The starting design is an antibody Fv directed at Immunity protein 35 from Agrococcus, possibly a single domain of it. Its heavy chain (HC) and light chain (LC) are each numbered sequentially. All structures and binding outcomes here are model predictions, not laboratory measurements.

Target: MDAEREASPGISRERALEIVRLMLDALEAQSGARYAIFDGERGIDGILDHGDVWIVVWNAADFVATGDARRMLIGAGPYLVAKDDGAVAMLPSAFPVDEGVSRWRASRGR

Starting design: VH: DVKLVESGGGLVKLGGSLKLSCAASGFTLSNYGMSWVRQTPEKRLELVATIFPLGGTTYHPDTMKGRFTISRDNAKNTLYLQMSSLKSEDTALYYCARGRYWLYYPFDYWGQGTTLTVSS VL: DVVMTQTPLSLPVSLGDPASISCRSSQSVLNPLGNEFLHWYLQKPGQSPKLLIYKVSNRFSGVPDKFSGSGSGTDFTLKISRVEAEDQGVYFCSQVDGADATFGGGTKLEIK

Predicted complex (target, then binder):
């Protein structure tokens, strides 16, 4: 019995993954490329609990599947999903995740 | 402030080995894509290797693969290039360069370089 | 397999004149997310390369506004509005494709 499930109000881990898959589907429709969320293989977790947000890490499907760096999509920032209301944003790849989240929080509080 | 300081270059015979180091300060090395870029005697720039923050993923162009290995020591904030089976065309000035952030890839800071000379 | 071709290879310029450097790639640098990772570097005599322009047209911190970048797809240009002695050196363009980065052969700018 997992005692912590009832203590997670708002957007669940599973819902955040679903939201981001829909965002990736829309990107795929625009570009014709294929994208995937990391699955923990090769030491890269696809979703991180960052307090009040989920961080979902993704890239080109070929890179996720193979680890072949020639297939890597440069400029693919992680998605942020707010736990309270499900707001979603792609963070800039130019910043470390902590800084990207901080910038997103600041823009929201205005 | 961001600083990158290469060391370990020198004169090496054909087929020899050498390990280059790059000491980083002013930033956490493991949060950035880090590369070795060499400048040949003809002044051409060539990517040698890259290590990414994402799972420690590495890349080596085919001409370097199997002979050169990029690595880092996060505790020392230091990047390395292990080179083996050295050839005369490996003679160059070797730079350590920082990719700007996660998967974002101009080289925004470069070191001063360390020279490798491969003699016959 | 992306080849970056710069023209001219040598660019003698009178002090105070404008300068223009061309960079062409063998294939489009536009990626699936709509980004063009095309960059310009300056290597002054005796120095390491320094970033000038990133993503076609963005000046790096501390770069004077006399430097400007433009272009799209396969054709890119670096312009210098008024050349000064400290602008001498070799200018390199570069593109990123996956984890690989390739550089142009360089354009040497000299005051004549």
């Amino acid at each position: 019995m997992d005692a912590e499930r009832e203590a997670s109000p708002g957007i669940s881990r599973e819902r955040a993954l679903e939201i981001v898959r829909l965002m990736l589907d829309a990107l795929e429709a625009q570009s014709g490329a294929r994208y995937a969320i990391f699955d923990g293989e090769r030491g890269i977790d696809g979703i991180l609990d960052h307090g009040d947000v989920w961080i979902v890490v993704w890239n080109a499907a070929d890179f996720v599947a193979t680890g072949d760096a020639r297939r890597m999509l440069i400029g693919a920032g992680p998605y942020l999903v707010a736990k309270d209301d499900g707001a979603v944003a792609m963070l800039p790849s130019a910043f470390p995740v902590d800084e990207g989240v901080s910038r997103w929080r600041a823009s929201r509080g205005r | 402030d961001v600083k990158l300081v290469e060391s370990g270059g020198g004169l090496v015979k054909l087929g020899g080995s050498l390990k280059l180091s790059c000491a980083a300060s002013g930033f956490t090395l493991s949060n950035y894509g880090m590369s070795w870029v060499r400048q040949t005697p003809e002044k051409r720039l060539e990517l040698v290797a890259t290590i990414f923050p994402l799972g420690g993923t590495t890349y080596h162009p085919d001409t370097m693969k199997g002979r050169f290995t990029i690595s880092r020591d996060n505790a020392k904030n230091t990047l390395y290039l292990q080179m083996s089976s050295l050839k005369s065309e490996d003679t160059a000035l070797y730079y350590c360069a920082r990719g700007r952030y996660w998967l974002y890839y101009p080289f925004d800071y470069w070191g001063q370089g360390t020279t490798l000379t491969v003699s016959s | 397999d992306v080849v970056m071709t710069q023209t001219p290879l040598s660019l003698p310029v009178s002090l105070g004149d404008p300068a223009s450097i061309s960079c062409r790639s063998s294939q489009s640098v536009l990626n699936p997310l709509g980004n063009e990772f095309l960059h310009w570097y300056l290597q002054k005599p005796g120095q390491s390369p320094k970033l000038l322009i990133y993503k076609v047209s963005n000046r790096f911190s501390g770069v004077p506004d006399k430097f400007s970048g433009s272009g799209s797809g396969t054709d890119f240009t670096l312009k210098i509005s008024r050349v000064e002695a400290e602008d001498q050196g070799v200018y390199f363009c570069s593109q990123v494709d996956g984890a690989d980065a390739t550089f142009g052969g360089g354009t040497k700018l000299e005051i004549k």

CDR-H2 lies against target Phe38, Ile44, Phe63 and the Ala69 to Met72 stretch, while framework HC Asp62 forms a salt bridge with target Arg70. CDR-H3 reaches the target loop from Ser93 to Pro96. CDR-L1 covers target Leu73 to Ala76, and CDR-L3 meets target Ala69.

## Round 1: HC 57 and 101

HC T57I with Y101S is expected to enhance affinity. The more hydrophobic HC Ile57 keeps contact with target Phe63 and adds Ile44. HC Ser101 gives up the tyrosine's packing against target Pro96 but meets Ala94 and hydrogen-bonds to the Phe95 backbone. Either could explain the gain, and both enter the parent sequence.

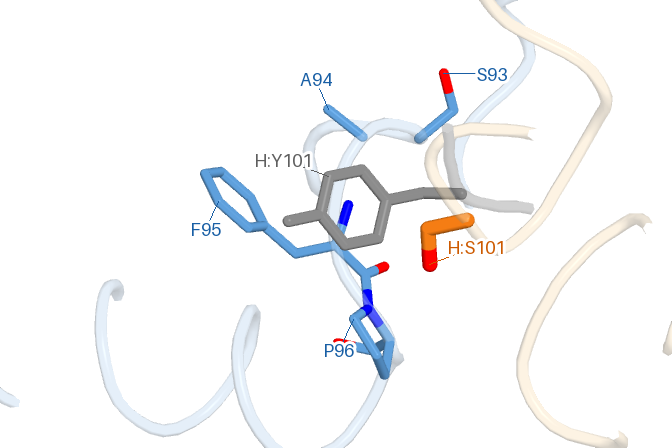
HC Y101S beside target Ser93 to Pro96, with the old side chain gray, the new one orange and target residues blue. These views use one predicted model apiece and draw its polar contacts as dashes; the text counts only contacts that most of the models share.

## Round 2: HC 59 and LC 37

HC Y59S with LC F37L is expected to reduce affinity sharply. HC Tyr59 rests against target Ala69 and Arg70, whereas serine only grazes Ala69. LC Leu37 keeps target Ile74 but loses Gly75. Removing both rings probably leaves too little packing surface.

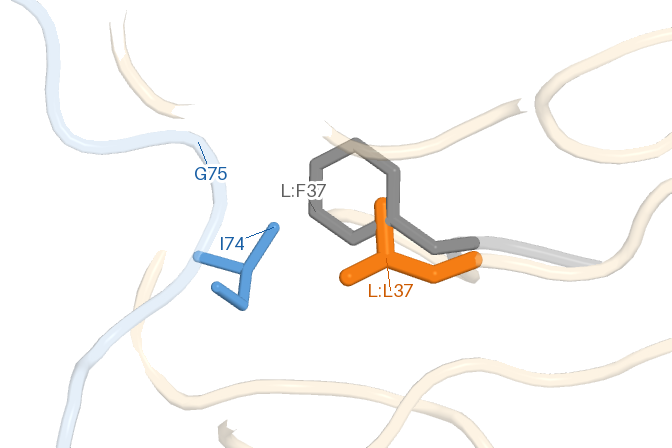
LC F37L beside target Ile74 and Gly75.

## Round 3: HC 52 and 105, LC 32

A large loss of affinity is expected from HC F52R and Y105L with LC P32E. The model cannot place this variant reliably. In the parent sequence, HC Phe52 contacts target Met72 and LC Pro32 contacts target Ala33 and Leu73, so charges may be poorly suited to these nonpolar sites.

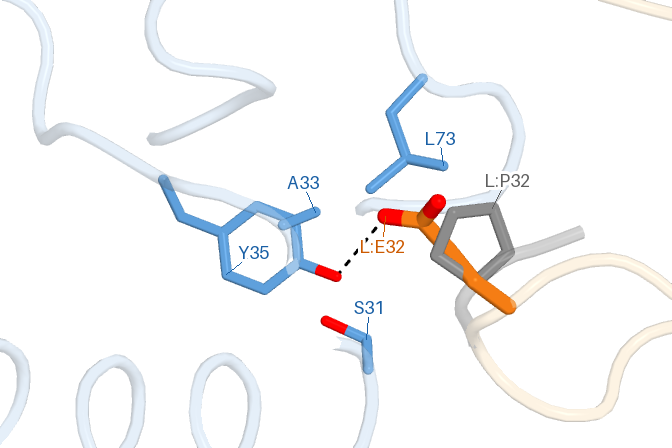
LC P32E with target Ser31, Ala33, Tyr35 and Leu73.

## Round 4: HC 103 and 105

HC L103W with Y105F is expected to leave affinity essentially unchanged. HC Trp103 keeps target Met72, trades Ala76 for Phe63 and Ile74, and forms a backbone hydrogen bond with Gly75. HC 105 stays peripheral. The loss of HC Leu54's contact with target Phe38 may offset these gains, and neither substitution is kept.

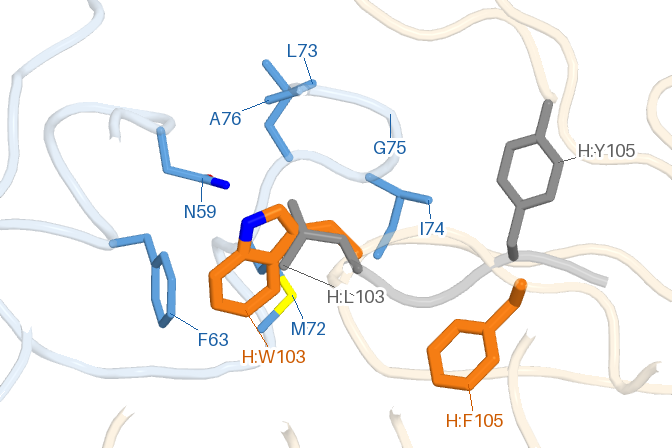
HC L103W and Y105F near target Phe63 and Met72 to Ala76.

## Round 5: HC 105, LC 33 and 98

Combining HC Y105F with LC L33P and G98W is expected to reduce affinity greatly. No dependable binding mode emerges. Since Y105F appeared in a neutral round, suspicion falls on the LC. Proline replaces a leucine lying against target Trp58, Leu73 and Ala76, and tryptophan may not fit where glycine skirts target Ala69, Arg70, Met72 and Ile74.

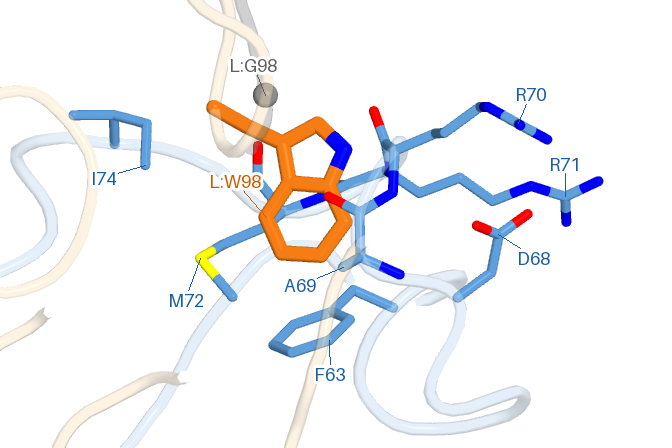
LC G98W, laid onto the parent sequence's pose, near target Ala69 to Met72 and Ile74.

## Round 6: HC 52, 55 and 101

With HC F52Y, G55S and S101V, affinity is expected to fall steeply. HC Tyr52 adds target Ala69 to its Met72 contact, and HC Ser55 remains marginal. HC Val101 meets target Phe95 and Pro96 without serine's hydrogen bond, while HC Leu54 loses target Phe38. These modest shifts do not clearly account for so large a drop.

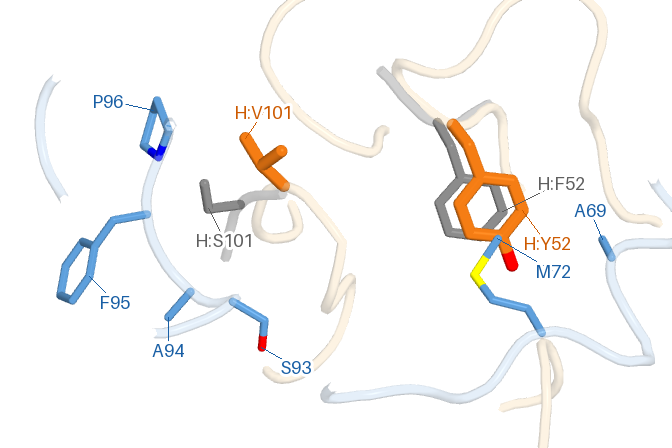
HC S101V and F52Y with target Ala69, Met72 and Ser93 to Pro96.

## Round 7: HC 58 and 101

No appreciable change in affinity is expected from HC T58V with S101Y, and the parent sequence stands. HC 58 only brushes target Ala69 either way. The restored tyrosine lacks the hydrogen bond but covers target Ala94, Phe95 and Pro96. Packing can apparently replace that bond, which hints that HC Ile57 mattered in round 1.

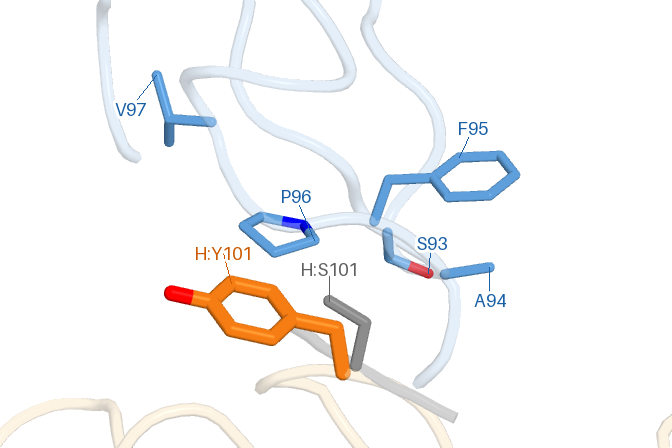
HC S101Y beside target Ser93 to Val97.

## Round 8: HC 101 and LC 99

HC S101F with LC A99Y is expected to reduce affinity severely. The variant's placement is too uncertain to assign contacts. Because an aromatic at HC 101 was just tolerated, LC Tyr99 is the likelier cause. It replaces a small alanine that both touches target Ala69 and shares a backbone hydrogen bond with it.

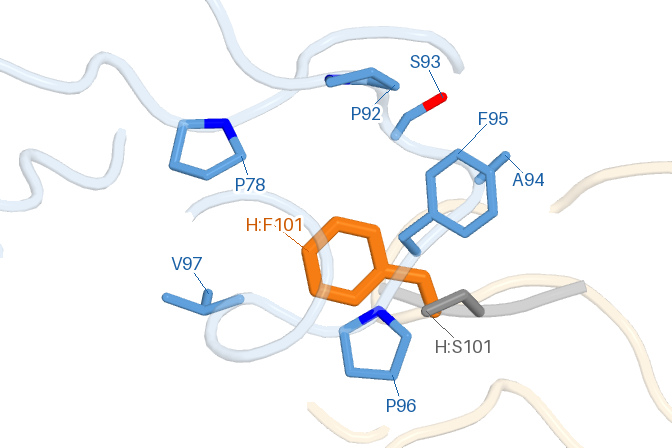
HC S101F with target Pro78 and Pro92 to Val97.

## Round 9: HC 57, 58 and 100

Lower affinity is expected for HC I57L, T58Q and R100Y. HC Leu57 keeps target Phe63 but exchanges Ile44 for the smaller Ala69, and HC Gln58 stays peripheral. HC Tyr100 meets target Ala94 as arginine did, while HC Ser101 loses that contact. Poorer hydrophobic fit is plausible, but no single cause is isolated.

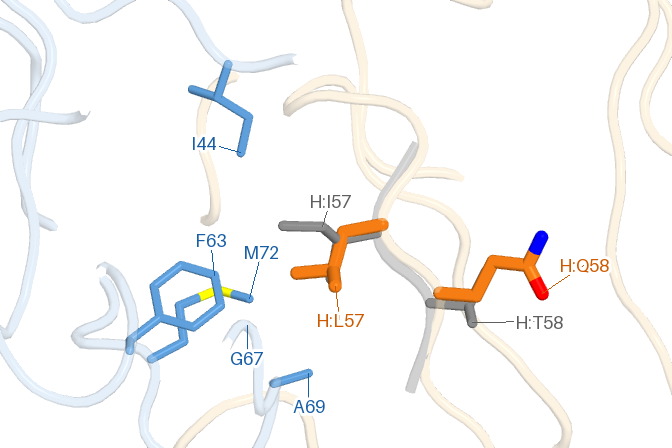
HC I57L and T58Q near target Ile44, Phe63, Ala69 and Met72.

## Round 10: HC 32 and LC 98

HC Y32I with LC G98I is expected to reduce affinity substantially. HC Ile32 loses the tyrosine's contact with target Pro96. LC Ile98 presses against target Arg70, Arg71 and Met72, but neighboring LC Ala99 loses its hydrogen bond to target Ala69, and LC Pro32 leaves target Ala33. As in round 5, bulk at LC 98 may disturb the fit.

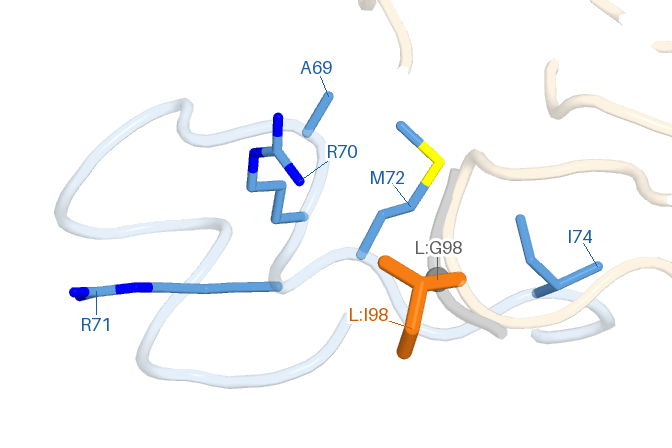
LC G98I beside target Ala69 to Met72 and Ile74.

## Round 11: HC 32 and 101

The pair HC Y32R and S101T is expected to reduce affinity. HC Arg32 only skims target Pro96. HC Thr101 shifts its hydrogen bond from the target Phe95 backbone to that of Ser93, and no longer contacts Phe95. Both substitutions thus appear to loosen the hold on the nonpolar end of this loop.

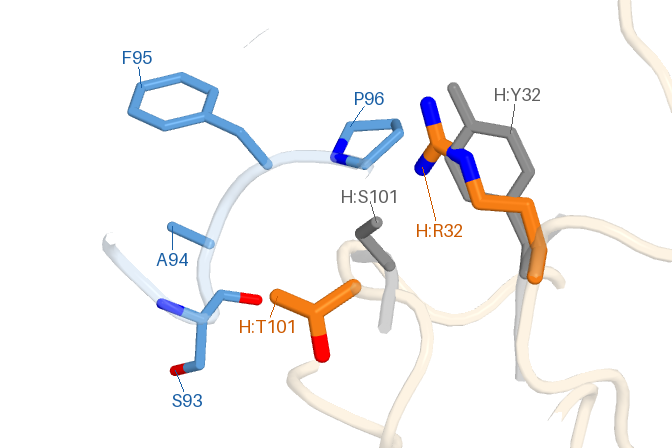
HC S101T and Y32R near target Ser93 to Pro96.

## Round 12: HC 54, 55 and 105

A steep decline in affinity is expected with HC L54M, G55D and Y105N. HC Met54 preserves leucine's contacts with target Phe38, Ile44 and Phe63, and HC Asp55 gains a backbone hydrogen bond with target Arg42. HC Asn105 makes no stable contact, and HC Trp102 loses target Val97. The contacts explain little here, though replacing glycine might strain CDR-H2.

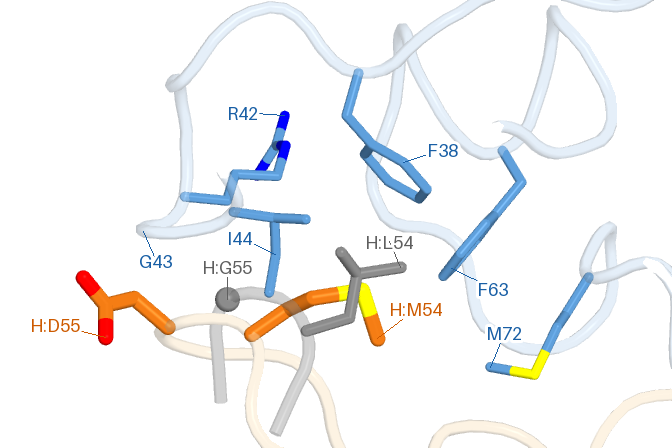
HC L54M and G55D near target Phe38, Arg42, Ile44 and Phe63, with the parent binder laid onto the new pose.

## Round 13: HC 100 and 104, LC 98

HC R100Q and Y104G with LC G98S are expected to enhance affinity. HC Gln100 retains target Ala94, while HC Gly104 gives up target Ile74. LC Ser98 hydrogen-bonds to the backbone of target Ala69, Arg70 and Met72, although LC Ala99 loses its own bond to Ala69. A small hydroxyl side chain plausibly suits this exposed backbone, but its contribution is not isolated. All three join the parent sequence.

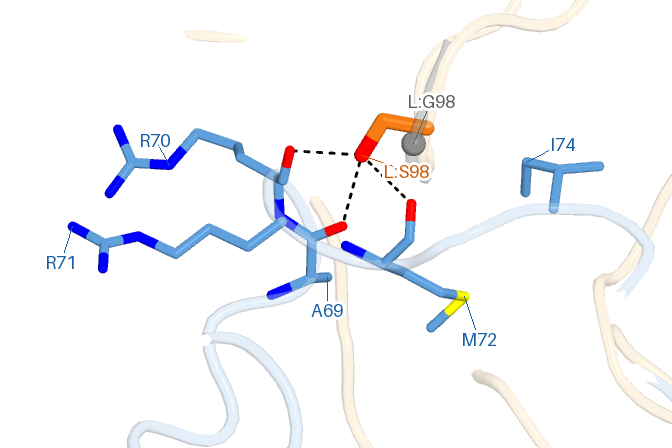
LC G98S beside target Ala69 to Met72 and Ile74.

## Round 14: HC 32, LC 31 and 37

HC Y32F with LC N31D and F37Y is expected to enhance affinity, and all three are carried forward. The substituted sites themselves lose contacts. HC Phe32 only grazes target Pro96, LC Asp31 lacks asparagine's hydrogen bond to the target Ile74 backbone, and LC Tyr37 keeps Ile74 without Gly75. The benefit may be indirect, as HC Phe52 gains target Ile74, HC Ile57 gains Met72 and HC Ser101 regains Ala94.

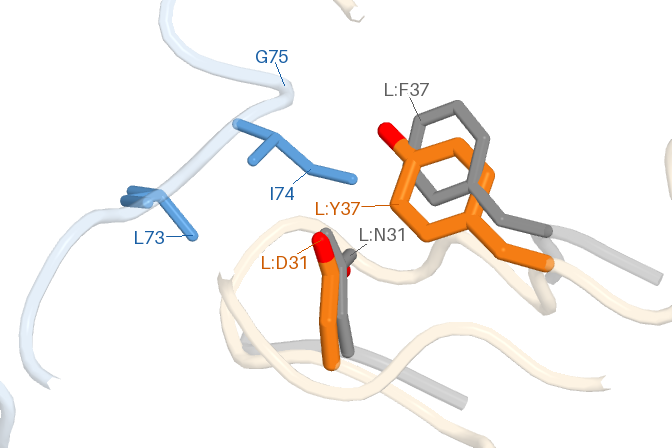
LC F37Y and N31D beside target Leu73, Ile74 and Gly75.

## Round 15: HC 52, 55 and 101

Affinity is expected to drop markedly with HC F52I, G55D and S101Y. HC Ile52 loses the ring's close contact with target Met72 and Ile74, and HC Ile57, Tyr59 and Leu103 each lose a partner. HC Asp55 remains marginal, and HC Tyr101 meets target Phe95 and Pro96 without a hydrogen bond. Given round 7, the CDR-H2 substitutions are the likelier cause.

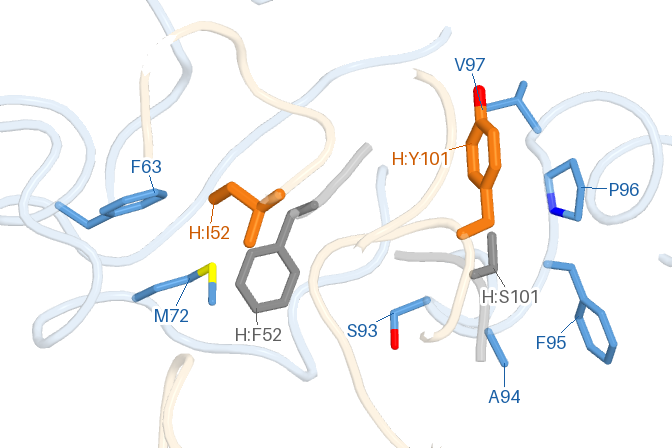
HC S101Y and F52I with target Phe63, Met72 and Ser93 to Val97.

## What the predictions favor

The best design comes from round 14 and carries HC Y32F, T57I, R100Q, Y101S and Y104G, with LC N31D, F37Y and G98S. Its interface is confidently modelled, and its affinity is expected to far exceed that of the starting design.

Final design: VH: DVKLVESGGGLVKLGGSLKLSCAASGFTLSNFGMSWVRQTPEKRLELVATIFPLGGITYHPDTMKGRFTISRDNAKNTLYLQMSSLKSEDTALYYCARGQSWLGYPFDYWGQGTTLTVSS VL: DVVMTQTPLSLPVSLGDPASISCRSSQSVLDPLGNEYLHWYLQKPGQSPKLLIYKVSNRFSGVPDKFSGSGSGTDFTLKISRVEAEDQGVYFCSQVDSADATFGGGTKLEIK

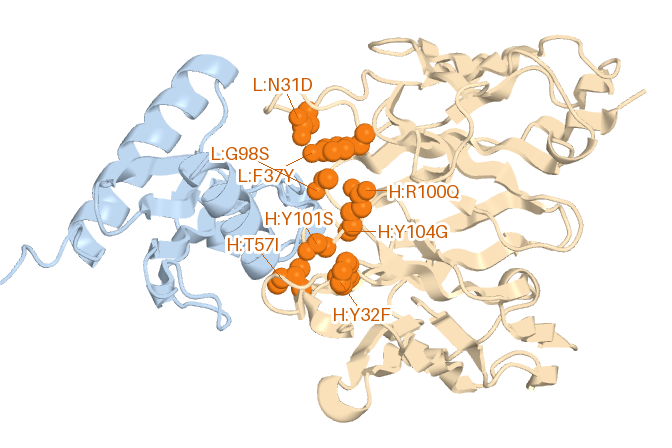
The final complex, with the target pale blue, the binder pale orange and side chains that differ from the start as orange spheres.

The predictions favor hydrophobic cover for target Phe38, Ile44, Phe63 and Ala69 to Ile74, supplied by HC Phe52, Leu54, Ile57 and Tyr59. LC Pro32, Leu33 and an aromatic at LC 37 extend that cover over target Trp58, Leu73 and Ile74.

Backbone hydrogen bonds complement this packing. Small, polar LC Ser98 engages the target backbone around Arg70, with compact LC Ala99 alongside. HC Trp102 and Leu103 bond to the target Ser93 backbone, with the tryptophan also contacting Val57, Pro78 and Val97. Serine suits HC 101 beside target Phe95, although tyrosine appears tolerable.

The predictions disfavor bulk at LC 98 or 99, charges at nonpolar contacts, loss of the rings at HC 59 and LC 37, and replacement of HC Phe52 or Gly55. Every round combines substitutions, so these position-level preferences remain inferences.